A phenylalanine in a loop, followed directly by two prolines, marks the site studied here on VPS25, a subunit of the ESCRT-II complex from Eremothecium. The binder is a helical protein of 63 residues. Every structure and outcome below is a computer prediction, and none has been measured.

Target sequence: MSSCNGAKCDLITLPMPFPPIYDFPPLYTRQPNSLIRKQQLETWVNILIQHARENKGWLISHDGKLLEPKQDHSLFVNENIQRQVPDPFIDEIWVYALQKGTVLKHTNDSFYILWKSLDSWSSLLLQWFETTGKLNQVVTIYEIVSGDDSSAWEFYSMNEQICELALSKLVDRGRATMITNDGKVVAVKVV

Starting binder: MRKLTIEELIEKYSKLFPDFLEELVRPLKQKLEANGKNPSDKEIKKEILKILKDYFEYDDKNQ

The predicted pose of the binder on its target:
Amino acid sequence: MSSCNGAKCDLITLPMPFPPIYDFPPLYTRQPNSLIRKQQLETWVNILIQHARENKGWLISHDGKLLEPKQDHSLFVNENIQRQVPDPFIDEIWVYALQKGTVLKHTNDSFYILWKSLDSWSSLLLQWFETTGKLNQVVTIYEIVSGDDSSAWEFYSMNEQICELALSKLVDRGRATMITNDGKVVAVKVV
Amino acid sequence: MRKLTIEELIEKYSKLFPDFLEELVRPLKQKLEANGKNPSDKEIKKEILKILKDYFEYDDKNQ
């Protein structure tokens, strides 16, 4: 059987893991023109977000490697066109992403990736509590991100610190109370 | 790996990335209007092509 039968070829055709501009060689060279450079930075941030979303990734190292889930390949290195982003430009990309609010600093060498805003994650979490009958009861962070009732939701496998940050939006709105053990958030009650 | 000419690269990538070009157009038009001109579409296109040519030439020299 050949690998190419009508609808089956369409299903087997490899998904494009990156947008076409990822293979555009000048993307990797910091441009002195500020209008072009702003577009380069916007493009790199969009690539970071898309990469995180497609891999359900929550944490990326400074040099562009997914840490959750772990992948060894750097986003900033493109072997297909033999290009890489130099370290000073990588620094600039992360500064821009931080200013835009699309990432949060985890360590000096890693970043949480918000492929939805914290407000959007907060709204999705509230919807989960409402539709699965979890309001007005204590629910662990583990049950939210890894439990059987969350397995079909986009936040499934979410990094627990990001989950806490999103839930804190509900606390700020008077819709939730955090439950701590030794100063660590372990559960939440959403109303 | 066969290199494309600058003109071939501009043609290829301008067709593939129309949104990228639109995001260049807005601030460029604002800059030209601040100089007391209402630039025509032809003038804006000329400036965009100049910017793209400089982009490819800079990359070629500094890769």

Each trial edits the template, meaning the best design so far, and is compared with it. The first template is the starting binder, which cannot be placed on the target with confidence.

## Trial 1: Positions 59 and 63

Binder edits Asp59→Glu in helix 3 and Gln63→Tyr at the C-terminus are together predicted to impair binding. One lengthens an acidic side chain and the other adds a ring. Neither design has a reliable pose, so contacts cannot explain the decline. The template stays.

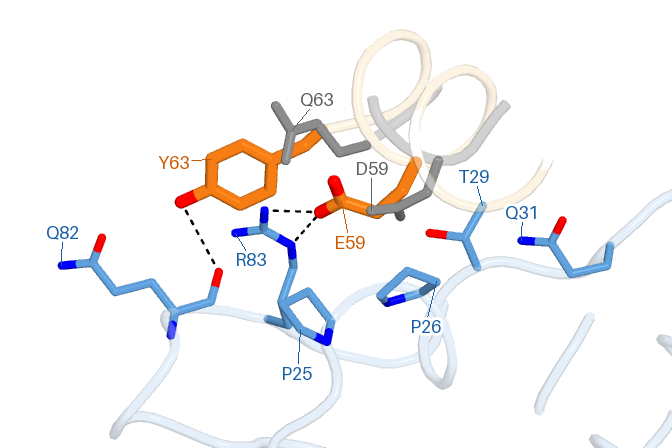
Asp59→Glu and Gln63→Tyr near target Pro26, Thr29 and Arg83, with old side chains gray, new ones orange and target residues blue. Throughout, dashed lines are the polar contacts of just the one model drawn; the description keeps to bonds found in a majority of the models.

## Trial 2: Position 13

With Tyr13→Ile in the binder's helix 1, computed binding goes down. A branched aliphatic group replaces an aromatic ring and its hydroxyl, but the pose remains uncertain and no lost contact can be identified. Tyr13 is retained.

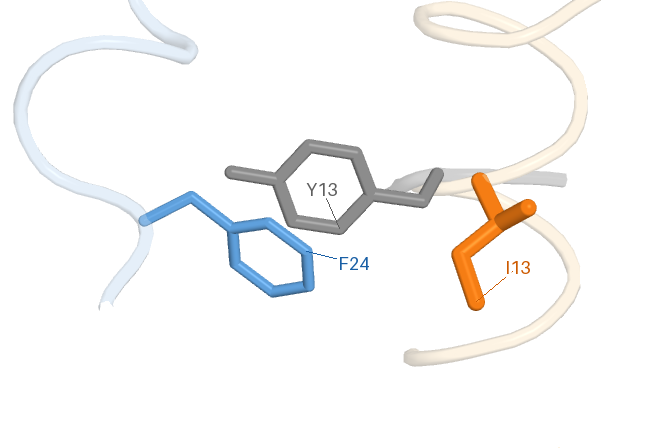
Tyr13→Ile near target Phe24, with the old binder overlaid on the new pose.

## Trial 3: Positions 13 and 51

Pairing Tyr13→Phe with Ile51→Glu in the binder is expected to hurt. The first edit removes only a hydroxyl, while the second puts a charge at a hydrophobic position in helix 3. There is still no dependable pose, and either edit could be responsible. Both are dropped.

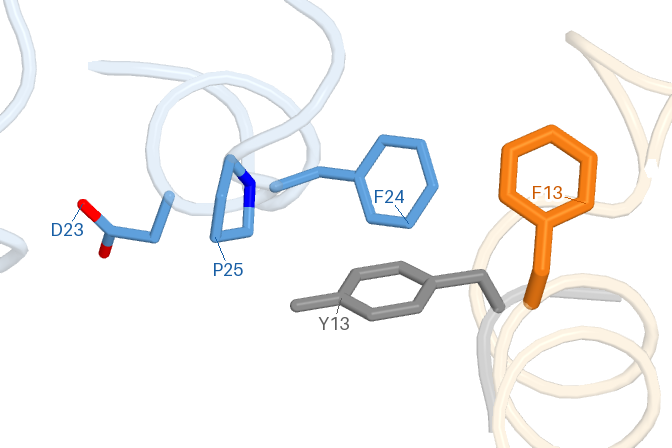
Tyr13→Phe beside target Asp23, Phe24 and Pro25.

## Trial 4: Position 20

Phe20→Tyr, in the binder's helix 2, is predicted to improve binding. The design now takes a defined position, with Tyr20 resting against target Ile21, Phe24, Gln39 and Thr43. This patch is part hydrophobic and part polar, which plausibly suits a ring tipped with a hydroxyl. The variant becomes the template.

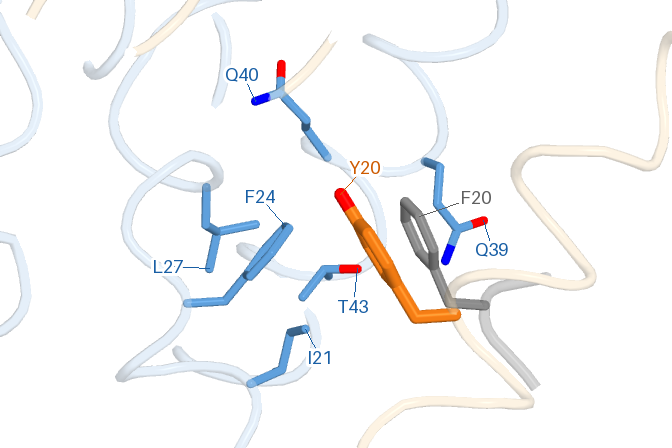
Phe20→Tyr among target Ile21, Phe24, Gln39 and Thr43.

## Trial 5: Position 58

Computed binding falls sharply with Tyr58→Val in the binder's helix 3. The tyrosine lies against target Thr29 and Pro32, and the variant has no reliable pose. Aromatic faces stack well on proline rings, and valine is probably too short to cover this loop. The edit is discarded.

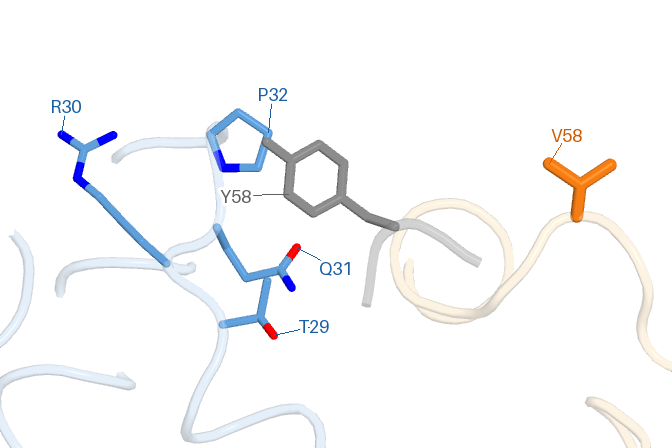
Tyr58→Val overlaid on the earlier pose, near target Thr29, Gln31 and Pro32.

## Trial 6: Position 20

The binder edit Tyr20→His is expected to hurt. The pose that brings Tyr20 against target Ile21, Phe24, Gln39 and Thr43 becomes uncertain. Histidine is smaller and more polar, while phenylalanine lacks the hydroxyl, so the patch seems to prefer tyrosine's combination of a large ring and a polar tip. Tyr20 stays.

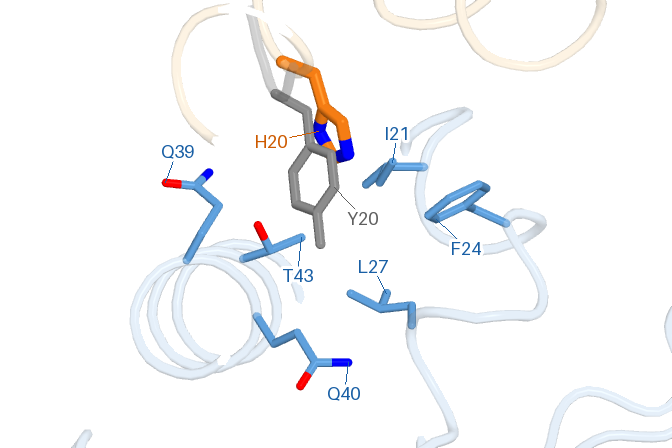
Tyr20→His overlaid on the earlier pose, among target Ile21, Phe24, Gln39 and Thr43.

## Trial 7: Positions 17 and 63

Together, binder edits Phe17→Tyr and Gln63→Ser are predicted to improve binding greatly. In the loop after helix 1, Tyr17 keeps the phenylalanine's contacts with target Pro20, Ile21 and Phe24 and adds a hydrogen bond to the Pro20 backbone. Ser63 gives up the glutamine's hydrogen bond to target Arg83 and only grazes that residue and Thr29. The new bond is a plausible source of the gain, but neither edit is tested alone. Both enter the template.

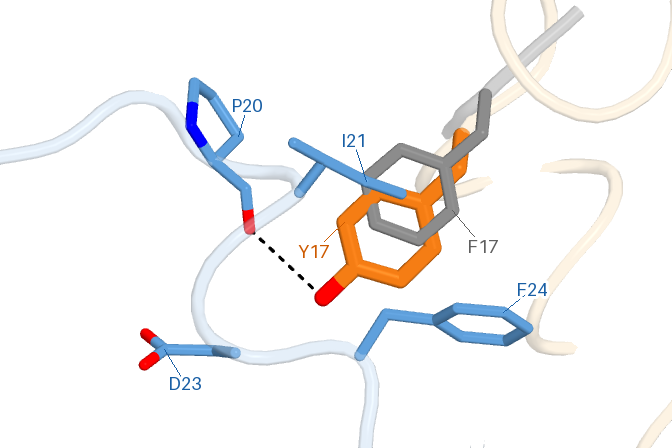
Phe17→Tyr beside target Pro20, Ile21 and Phe24.

## Trial 8: Positions 17 and 59

When the binder takes Tyr17→Met and Asp59→Asn, computed binding drops steeply. Methionine lacks the ring and hydroxyl that Tyr17 presents to target Pro20. Asp59 touches target Pro26, hydrogen-bonds to Thr29 and forms a salt bridge with Arg83, which neutral asparagine cannot reproduce. Either loss could explain why the pose becomes unreliable. The template is unchanged.

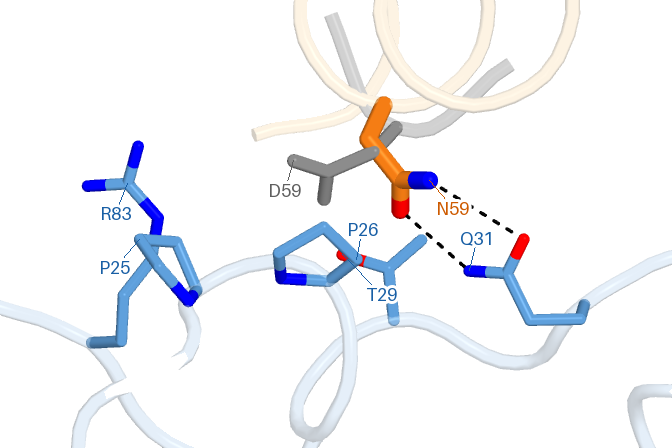
Asp59→Asn near target Pro26, Thr29 and Arg83.

## Trial 9: Positions 23 and 56

Binder edits Glu23→Met in helix 2 and Phe56→Tyr in helix 3 are expected to hurt badly. In the template, Glu23 just brushes target Gln39, while Phe56 sits against target Phe24 and Pro26. The variant cannot be placed confidently. An added hydroxyl may fit poorly beside those nonpolar rings, though the methionine could also be responsible. Neither edit is kept.

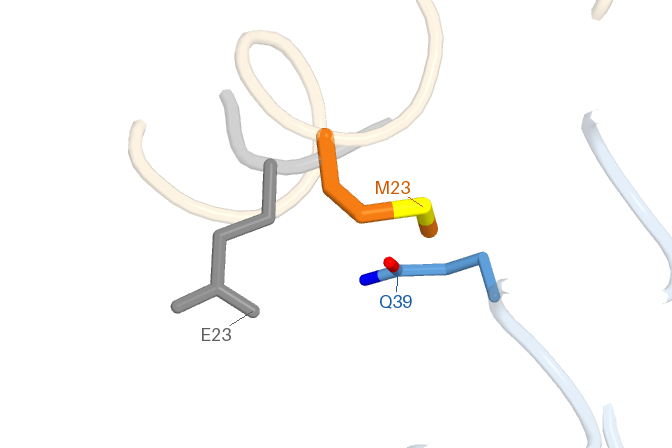
Glu23→Met overlaid on the earlier pose, near target Gln39.

## Trial 10: Positions 56 and 59

A large fall in computed binding follows binder edits Phe56→Ile and Asp59→Leu. Isoleucine replaces the ring beside target Phe24 and Pro26, and no dependable pose remains. Leucine is close to aspartate in size but can form neither the hydrogen bond to target Thr29 nor the salt bridge to Arg83. That is a likely cost, although the pairing leaves it unproven. Both edits are set aside.

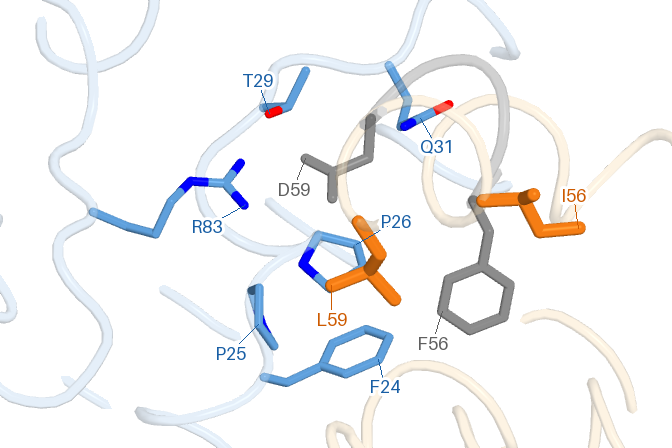
Phe56→Ile and Asp59→Leu overlaid on the earlier pose, near target Phe24, Pro26, Thr29 and Arg83.

## Trial 11: Position 55

Tyr55→Gln in the binder's helix 3 is predicted to impair binding severely. Tyr55 nestles among target Phe24, Pro26, Gln31 and Ile36, with a backbone hydrogen bond to Gln31. Glutamine offers polar groups but no broad hydrophobic face, and the pose becomes uncertain, suggesting that the ring is an anchor. The template keeps Tyr55.

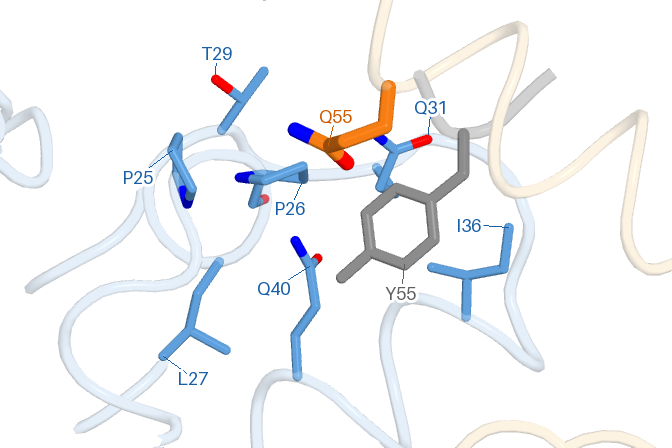
Tyr55→Gln overlaid on the earlier pose, among target Pro26, Gln31, Ile36 and Gln40.

## Trial 12: Positions 56 and 58

Combining Phe56→Trp and Tyr58→Met in the binder sends computed binding far down. Tryptophan may crowd target Phe24 and Pro26, while methionine takes away the flat ring lying along target Thr29, Gln31 and Pro32. The loss of a trustworthy pose echoes the result with Tyr58→Val, but the two edits cannot be separated here. The template stands.

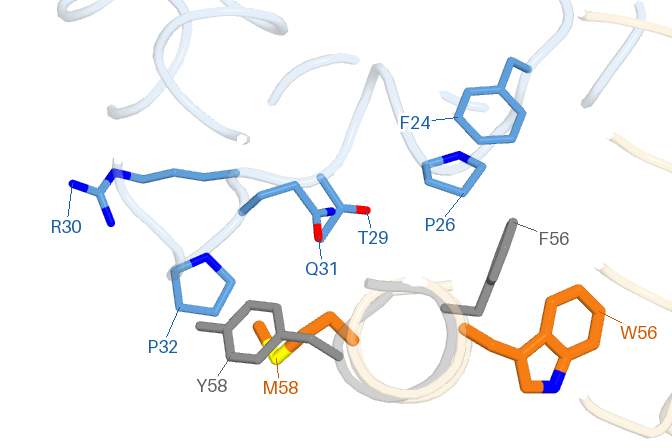
Phe56→Trp and Tyr58→Met near target Phe24, Pro26, Thr29 and Pro32.

## Trial 13: Position 46

Lys46→Glu in the binder's helix 3 leaves computed binding about the same. Neither side chain makes lasting contact with the target, which probably explains why reversing the charge matters so little. The edit is not carried forward.

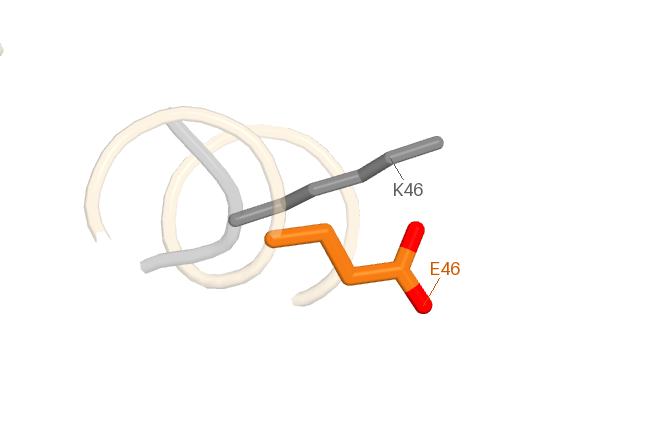
Lys46→Glu, with no target residue close enough to be drawn.

## Trial 14: Position 23

The binder edit Glu23→Lys is expected to help. Like the glutamate, the lysine only skims target Gln39, so direct contacts do not explain the gain. The reversed charge might act over a longer range or within the binder itself. Lys23 joins the template.

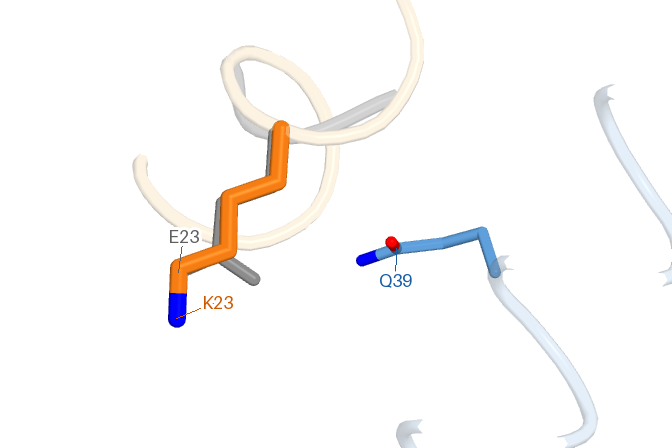
Glu23→Lys near target Gln39.

## Trial 15: Positions 24 and 56

With Leu24→Thr in the binder's helix 2 and Phe56→Val in its helix 3, computed binding goes up. Thr24 keeps the leucine's contacts with target Ile36 and Gln39, whereas Val56 no longer holds any steady contact with the target.

Other contacts shift as well. Binder Tyr13 gains contact with target Pro26, binder Tyr20 reaches target Leu27, and binder Tyr55 forms a hydrogen bond to target Gln40. Meanwhile, Tyr17 loses its hydrogen bond to the Pro20 backbone, and Tyr20 loses a backbone hydrogen bond to Gln39. The smaller side chains may let the binder settle differently, though neither can be credited alone. Phe56 is thus dispensable in this setting, which cautions against blaming its earlier replacements simply on the loss of that residue. Both edits are adopted.

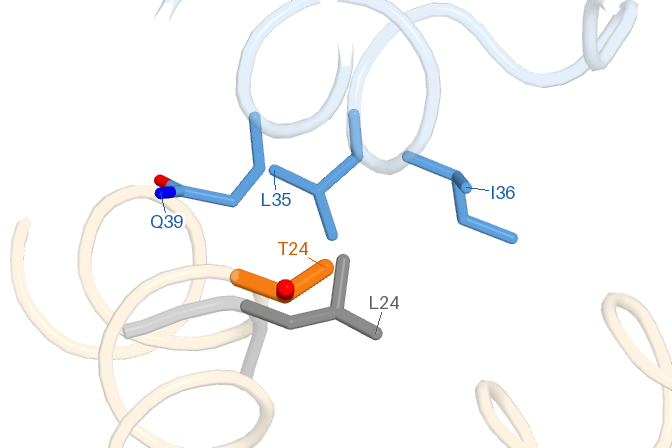
Leu24→Thr beside target Leu35, Ile36 and Gln39.

## Trial 16: Position 13

Tyr13→Thr in the binder is predicted to impair binding greatly. The tyrosine spans target Phe24, Pro25 and Pro26, and the variant has no secure pose. Threonine keeps a hydroxyl but probably cannot cover this row of rings, a reading consistent with the earlier decline for isoleucine. Tyr13 remains.

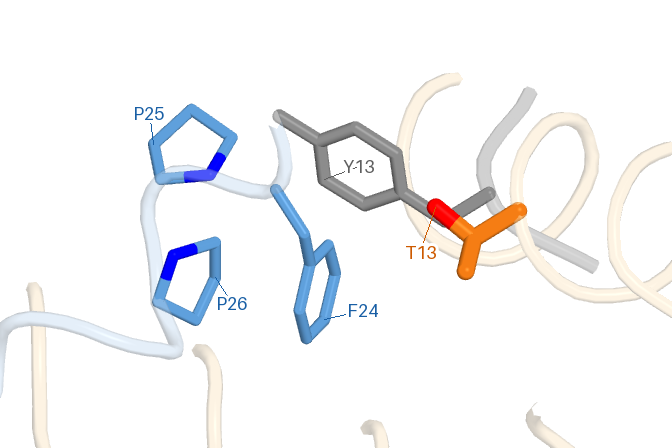
Tyr13→Thr overlaid on the earlier pose, beside target Phe24, Pro25 and Pro26.

## What the target wants

The best design comes from trial 15 and carries Phe17→Tyr, Phe20→Tyr, Glu23→Lys, Leu24→Thr, Phe56→Val and Gln63→Ser. Its interface is modelled with confidence, and its predicted binding is far better than that of the starting binder.

Final binder: MRKLTIEELIEKYSKLYPDYLEKTVRPLKQKLEANGKNPSDKEIKKEILKILKDYVEYDDKNS

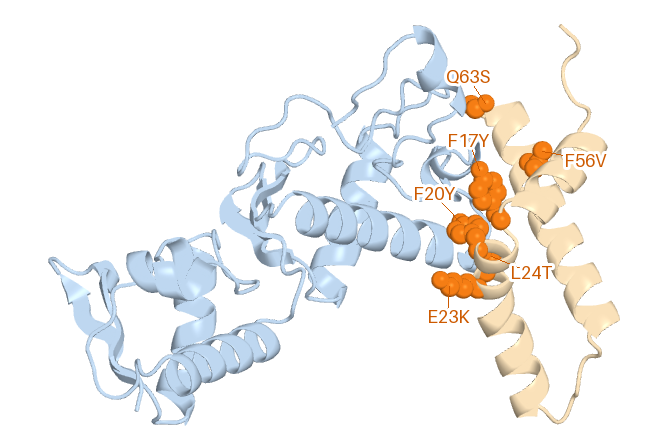
The final complex, with the target pale blue, the binder pale orange and side chains that differ from the start as orange spheres.

The predictions favor a binder that surrounds target Phe24 and its neighboring prolines with aromatic rings. Binder Tyr13, Tyr17, Tyr20 and Tyr55 all touch Phe24, as does Leu52, while Tyr58 covers the target loop around Pro32. Single edits support tyrosine at binder positions 13, 20, 55 and 58; the evidence at 17 comes from paired edits. Binder Thr24 and Ile51 add contact with target Ile36, and binder Pro27 meets target Leu35.

At the polar edge, the predictions favor a short acidic side chain at binder position 59, facing target Thr29 and Arg83, although every replacement there comes with a second edit. Binder Ser63 also hydrogen-bonds to Arg83 in the final model. Lysine is preferred to glutamate at binder position 23, and smaller residues at 24 and 56 do well as a pair. The changes to avoid are those that trade an interface tyrosine for a smaller or nonaromatic residue and, less certainly, those that remove the charge of Asp59 or add bulk at position 56.